The binder, a nanobody, covered a patch of strands, loops and flanking helices on an IS200/IS605 family transposase from Spirochaetales. This surface mixed charged side chains with nonpolar ones such as methionine and proline.

Target sequence: MASEKNLNRYSAAHAVYNLHYHIVFCPKYRRPVLETLESELRELFEQKAKELNVKIEAMEIMPDHVHLVVLASPAITPQLIVNQMKGYTSHVLRERHDWLRSRLPTLWTRSYYIGSAGVVSQETIMKYIENQKNV

Starting nanobody: QVQLQESGGGLEQPGGSLRLSCATSGVDLDSSYIGWYRQAPGKQRELVATFTASGNTFYADFVEGRFTISRDNAKNTVYLQMNGLRPEDTAVYYCHARVRFPGSPFYPRYWGQGTQVTVSS

This is the structural model for those sequences.
Amino acid sequence: MASEKNLNRYSAAHAVYNLHYHIVFCPKYRRPVLETLESELRELFEQKAKELNVKIEAMEIMPDHVHLVVLASPAITPQLIVNQMKGYTSHVLRERHDWLRSRLPTLWTRSYYIGSAGVVSQETIMKYIENQKNV
Amino acid sequence: QVQLQESGGGLEQPGGSLRLSCATSGVDLDSSYIGWYRQAPGKQRELVATFTASGNTFYADFVEGRFTISRDNAKNTVYLQMNGLRPEDTAVYYCHARVRFPGSPFYPRYWGQGTQVTVSS
């Protein structure tokens, strides 16, 4: 079995980095379904972060979107982080909650916002979120 | 500097009505999430109704049809009109906000002190 030790190639021994990603994604149609799921979502995101060897520095779960701040090595792509976070939470929560399966075709929209600068535009994030209505 | 002050709770009979008010200061109602949660004895806090940052409303499934959230931006006040009250609506009702400040992409969370609503026959 490939273990985390076989994947430890991403240790800081190969790079000095300071990569902080602001990741935002929304439930399908921007439905405000996340409020009742917040504690489960926090647990699942932290579990996946540990598996991916990334650190969630901040996590804000709003009724209609998630905002994560993630520290990650340059060896893992933001795309992989987002796909894993969305996929895991969608799978587990839709198994646990029949109403998610009956009300939504998927938990999350396909897209996400990502920013890697120290300055993150609230206007840009809000525009992304607003564009997720009906998607 | 954000302040949320609830009022309007009290004792009511089944089928009765109450109107809760949340006076706000330091909150931009047009860019923040603001609304109401409740906590019944022995239960976790649960969302009742909220305005989203875009001004749309959301109601928990148990509330649909009986409660109405509204606001008066000129008075910086949010209301919860509660009709058709039932004993299971007995709880402490909290004003709740996720407040947007300029220059931050985050919405820090604020709670009021709560107002007791009791429904008994």

Residues are numbered sequentially along each chain. All structures and outcomes here were computed, and none was tested experimentally. Each mutant was built on and compared with the baseline, the best design up to that point.

## Position 103

The first substitution was G to L at position 103, where the CDR3 glycine had no steady target contact. It was predicted to be neutral and was not kept. The leucine only grazed target Q122, and a new backbone hydrogen bond between binder S104 and Q122 brought no evident benefit.

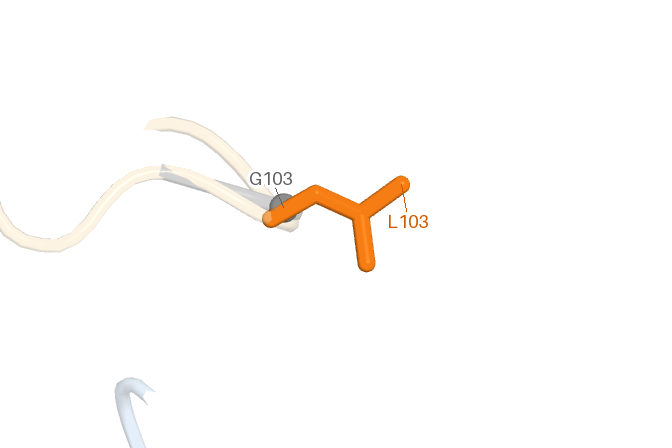
G to L at position 103, with no target residue close enough to draw; close-ups show old side chains gray, new ones orange and target residues blue. Only one of the repeated predictions is pictured each time, with dashes for its possible hydrogen bonds; only those that persist from model to model count as bonds in the text.

## Positions 33, 105 and 106

This mutant combined Y to L at position 33, P to V at position 105 and F to R at position 106. In CDR1, Y33 had packed against target M62, P63 and D64 and hydrogen-bonded to D64. In CDR3, P105 had brushed target Q122 and F106 had rested on E60.

Predicted binding was far weaker. The nanobody could not be placed reliably, and no single substitution could be blamed.

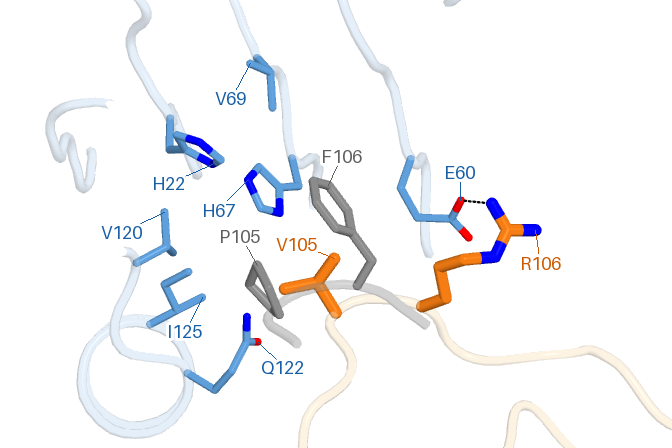
P to V at position 105 and F to R at position 106, with target residues including H22, E60, H67 and Q122.

## Position 33

Y to S at position 33 replaced the tyrosine lying on target M62, P63 and D64. The calculation strongly disfavored it and again gave no trustworthy binding arrangement. Serine and leucine both lack the aromatic face and far-reaching hydroxyl, which probably anchored the nanobody here.

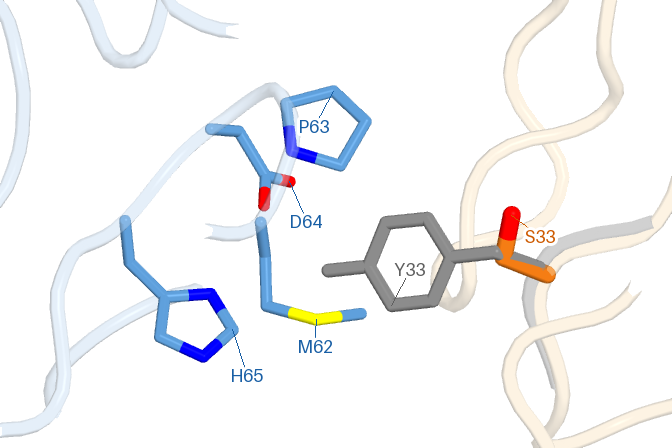
Y to S at position 33, laid onto the earlier pose, with target M62, P63, D64 and H65.

## Position 98

CDR3 residue R98 had formed a salt bridge with target E60 and packed against M62. The substitution R to M at position 98 was predicted to be deleterious. Methionine touched M62 and P63, and binder R109 gained a hydrogen bond to the target's I61 backbone, but these apparently could not replace the charge pair.

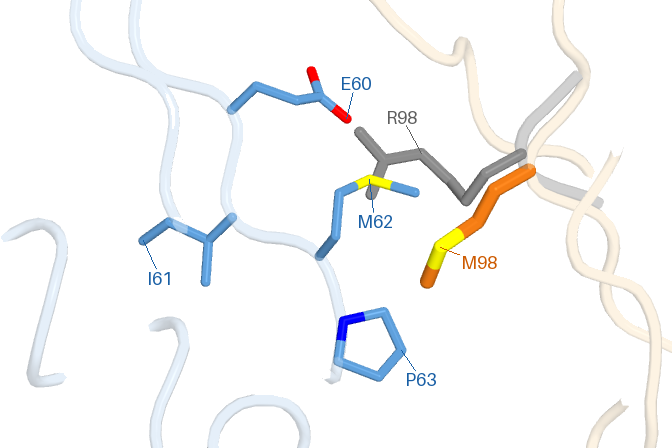
R to M at position 98, with target E60, I61, M62 and P63.

## Position 56

N to T at position 56 altered a CDR2 residue that lightly touched target R30 and K133. The mutant came out level in the prediction. Threonine packed against R30, while binder S54 lost its hydrogen bond to R30 and met target E130, plausibly an even trade. The starting design remained the baseline.

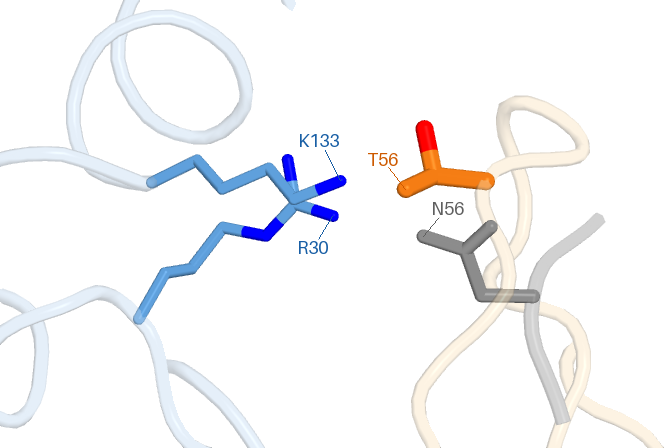
N to T at position 56, with target R30 and K133.

## Position 54

In CDR2, S54 had hydrogen-bonded to target R30. With S to D at position 54, predicted binding was stronger, and this mutant became the baseline.

Aspartate formed a salt bridge with R30, while binder T50 and N56 gained contacts with target P32 and K133, respectively. Pairing opposite charges probably outweighed repulsion from nearby target E130.

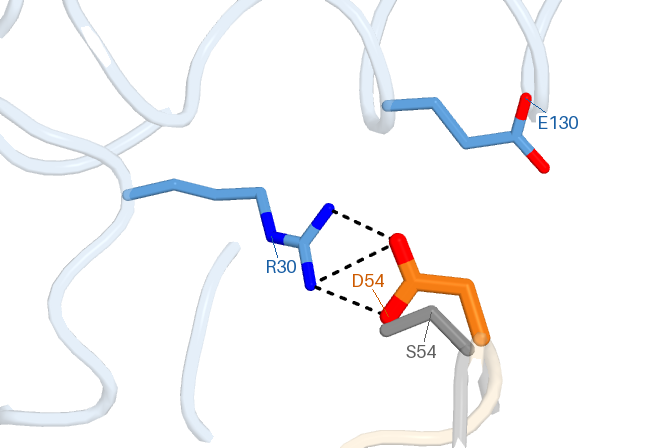
S to D at position 54, with target R30 and E130.

## Position 105

P to I at position 105 replaced the proline that skimmed target Q122. The predicted effect was negligible, and the baseline stood. Isoleucine reached target H67, but that contact alone seemed to add little.

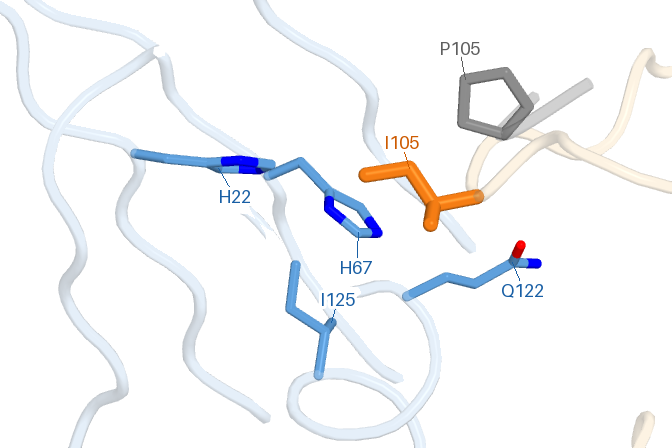
P to I at position 105, with target H22, H67, Q122 and I125.

## Position 58

F to L at position 58 removed a CDR2 ring that lay against target R30, R31, P32 and K133. The calculation had no clear preference, so phenylalanine stayed. The nanobody shifted, leucine settled on target P32 and D64, and binder Y37 replaced H96 in hydrogen-bonding to target E35. A smaller hydrophobic group apparently sufficed.

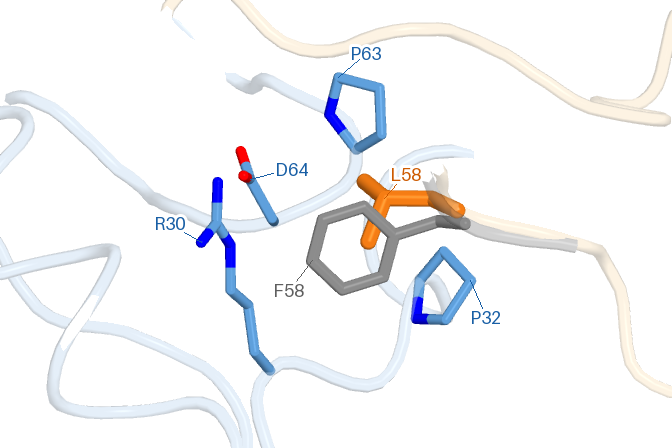
F to L at position 58, the old binder laid onto the new pose, with target R30, P32, P63 and D64.

## Position 50

T50, in CDR2, had packed against target P32. T to S at position 50 was predicted to be neutral and was set aside. In a shifted pose, serine hydrogen-bonded to target E35, while the binder lost hydrogen bonds to R30 and K133 and gained one to Q122. Gains and losses may have cancelled.

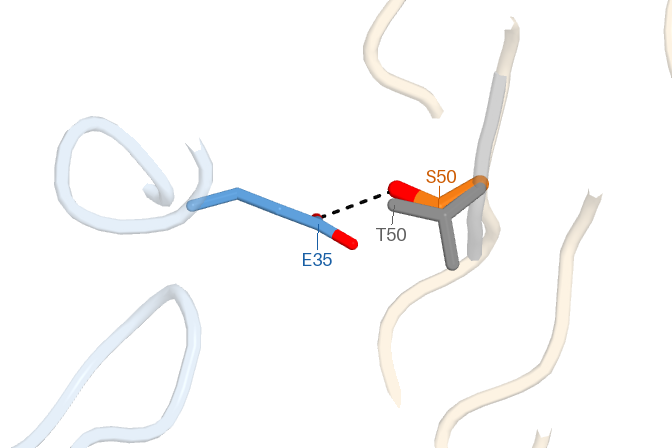
T to S at position 50, the old binder laid onto the new pose, with target E35.

## Positions 54, 56 and 58

Three CDR2 substitutions came together: D to Q at position 54, N to W at position 56 and F to W at position 58. D54 had paired with target R30, N56 had hydrogen-bonded to K133, and F58 had covered R30 through P32 and K133.

The mutant came out behind in the prediction. The pose moved, both tryptophans leaned on target P32, and glutamine offered R30 a hydrogen bond in place of the salt bridge. Lost charge pairing or added bulk could have been responsible.

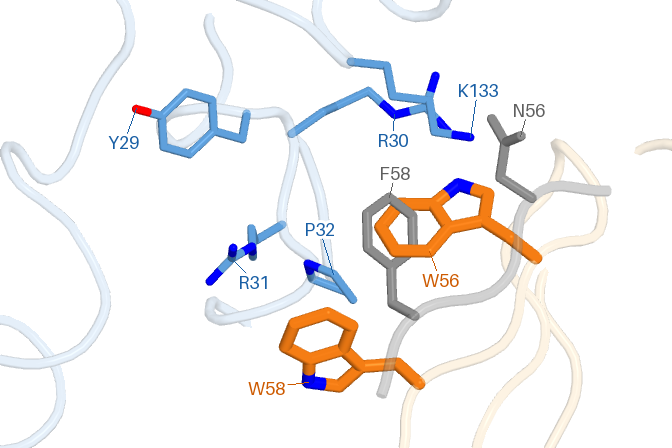
F to W at position 58 and N to W at position 56, with target Y29, R30, R31, P32 and K133.

## Positions 54, 96 and 109

Here D to Q at position 54 joined H to F at position 96 and R to Y at position 109, both in CDR3. D54 had paired with target R30, H96 had hydrogen-bonded to E35, and R109 had formed salt bridges with E35 and E38.

The predicted effect was strongly negative. In the altered pose, glutamine merely packed against R30, phenylalanine made no steady contact, and tyrosine hydrogen-bonded to both glutamates. Losing salt bridges at two sites was a likely cause, though no substitution was isolated.

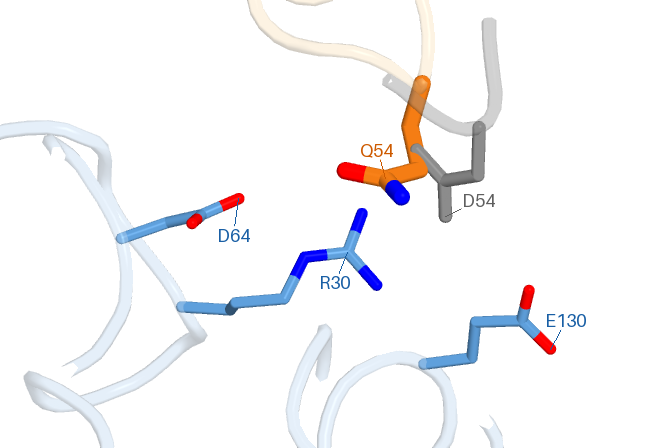
D to Q at position 54, with target R30, D64 and E130.

## Positions 103, 105 and 107

This CDR3 mutant carried G to L at position 103, P to I at position 105 and Y to W at position 107. G103 had lacked a steady partner, P105 had grazed target Q122, and Y107 had rested on M62.

The combination was predicted to be beneficial, and all three entered the baseline. Leucine made no steady contact, but isoleucine packed against target A58, M59, E60, H67 and V69. Tryptophan covered E60 and M62, with a backbone hydrogen bond to E60. Broader packing on the target's strands probably helped. The first two substitutions had been neutral singly, but tryptophan was never tried alone and could not take sole credit.

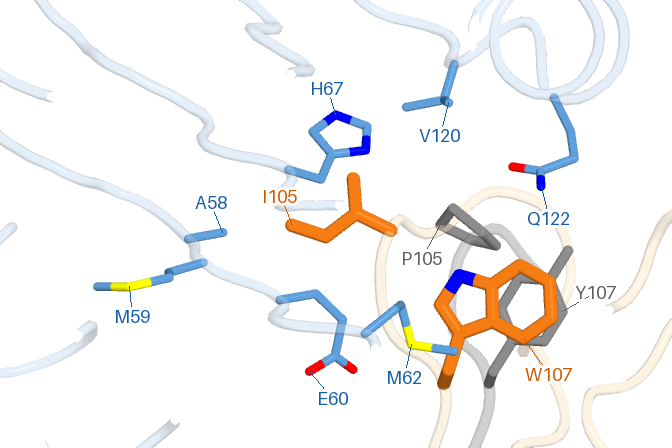
P to I at position 105 and Y to W at position 107, the old binder laid onto the new pose, with target residues including A58, M59, E60, M62 and H67.

## Positions 54, 56 and 107

The next substitutions were D to S at position 54, N to S at position 56 and W to Y at position 107. The old residues had engaged target R30, K133, and E60 with M62, respectively.

Predicted binding was much weaker. The nanobody moved, S54 only hydrogen-bonded to R30, and S56 had no steady partner. Y107 kept the backbone hydrogen bond, but both it and binder I105 stopped packing on target E60. Erosion of both the CDR2 and CDR3 contacts may explain the drop.

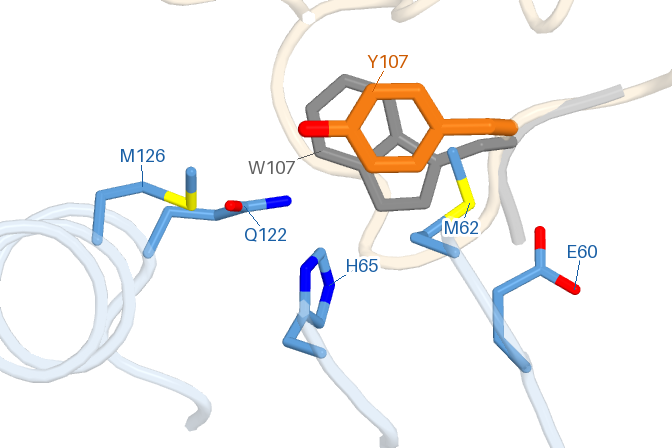
W to Y at position 107, with target E60, M62, H65, Q122 and M126.

## Position 53

A to D at position 53 changed a CDR2 alanine that just reached target M126. The mutant fell far behind in the prediction. Aspartate only brushed target R30 and M126, so the contacts explained little. An unpaired charge beside methionine and the binder's own D54 may have been costly.

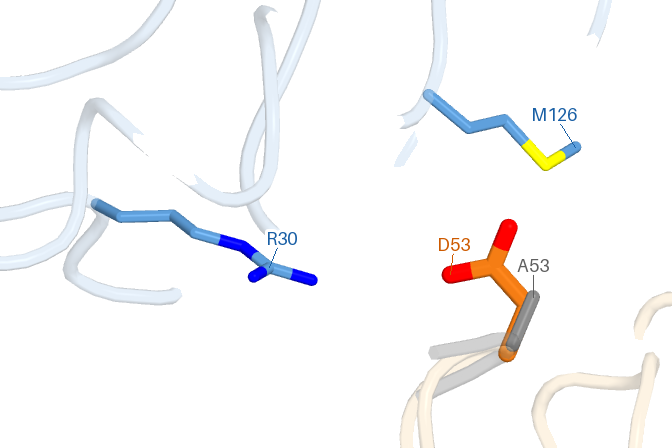
A to D at position 53, with target R30 and M126.

## Position 101

F to V at position 101 replaced a CDR3 residue with no steady target contact. The calculation favored it, and it was kept. Valine made no steady contact either, leaving the gain unexplained by the interface.

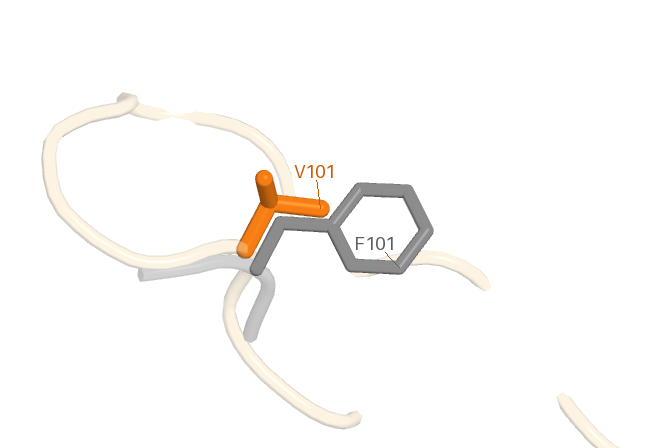
F to V at position 101, with no target residue close enough to draw.

## What the predictions favored

That mutant was the best overall, with a confidently modelled interface and predicted binding far stronger than at the start. It carried D54, V101, L103, I105 and W107.

Final nanobody: QVQLQESGGGLEQPGGSLRLSCATSGVDLDSSYIGWYRQAPGKQRELVATFTADGNTFYADFVEGRFTISRDNAKNTVYLQMNGLRPEDTAVYYCHARVRVPLSIFWPRYWGQGTQVTVSS

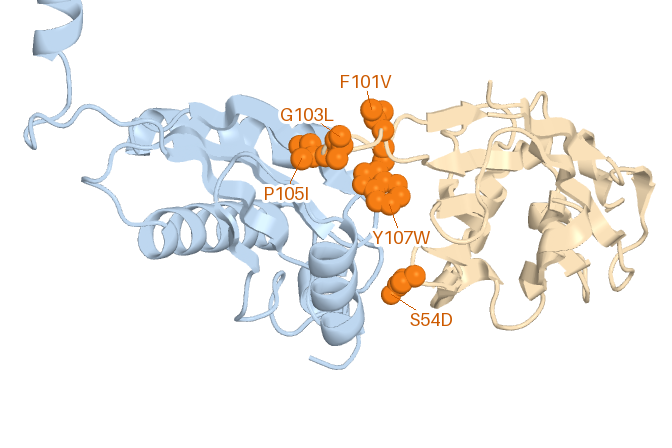
The final complex, with the target pale blue, the binder pale orange and side chains differing from the start as orange spheres.

The predictions favored a packed center ringed by charge pairs. At the center, binder Y33 supplied an aromatic ring and hydroxyl for target M62 through D64, while hydrophobic I105 and W107, as a pair, covered the strands around E60. Around them, an acidic binder residue at 54 suited target R30, and arginines at 98 and 109 suited E60, E35 and E38. Binder N56 also hydrogen-bonded to target K133, and D61 paired with target R103, a contact never varied.

Binder positions 50, 56 and 58 tolerated conservative changes. The calculations argued against shrinking Y33, removing the salt-bridging charges at 54, 98 or 109 (the last tested only in combination), and placing aspartate at 53.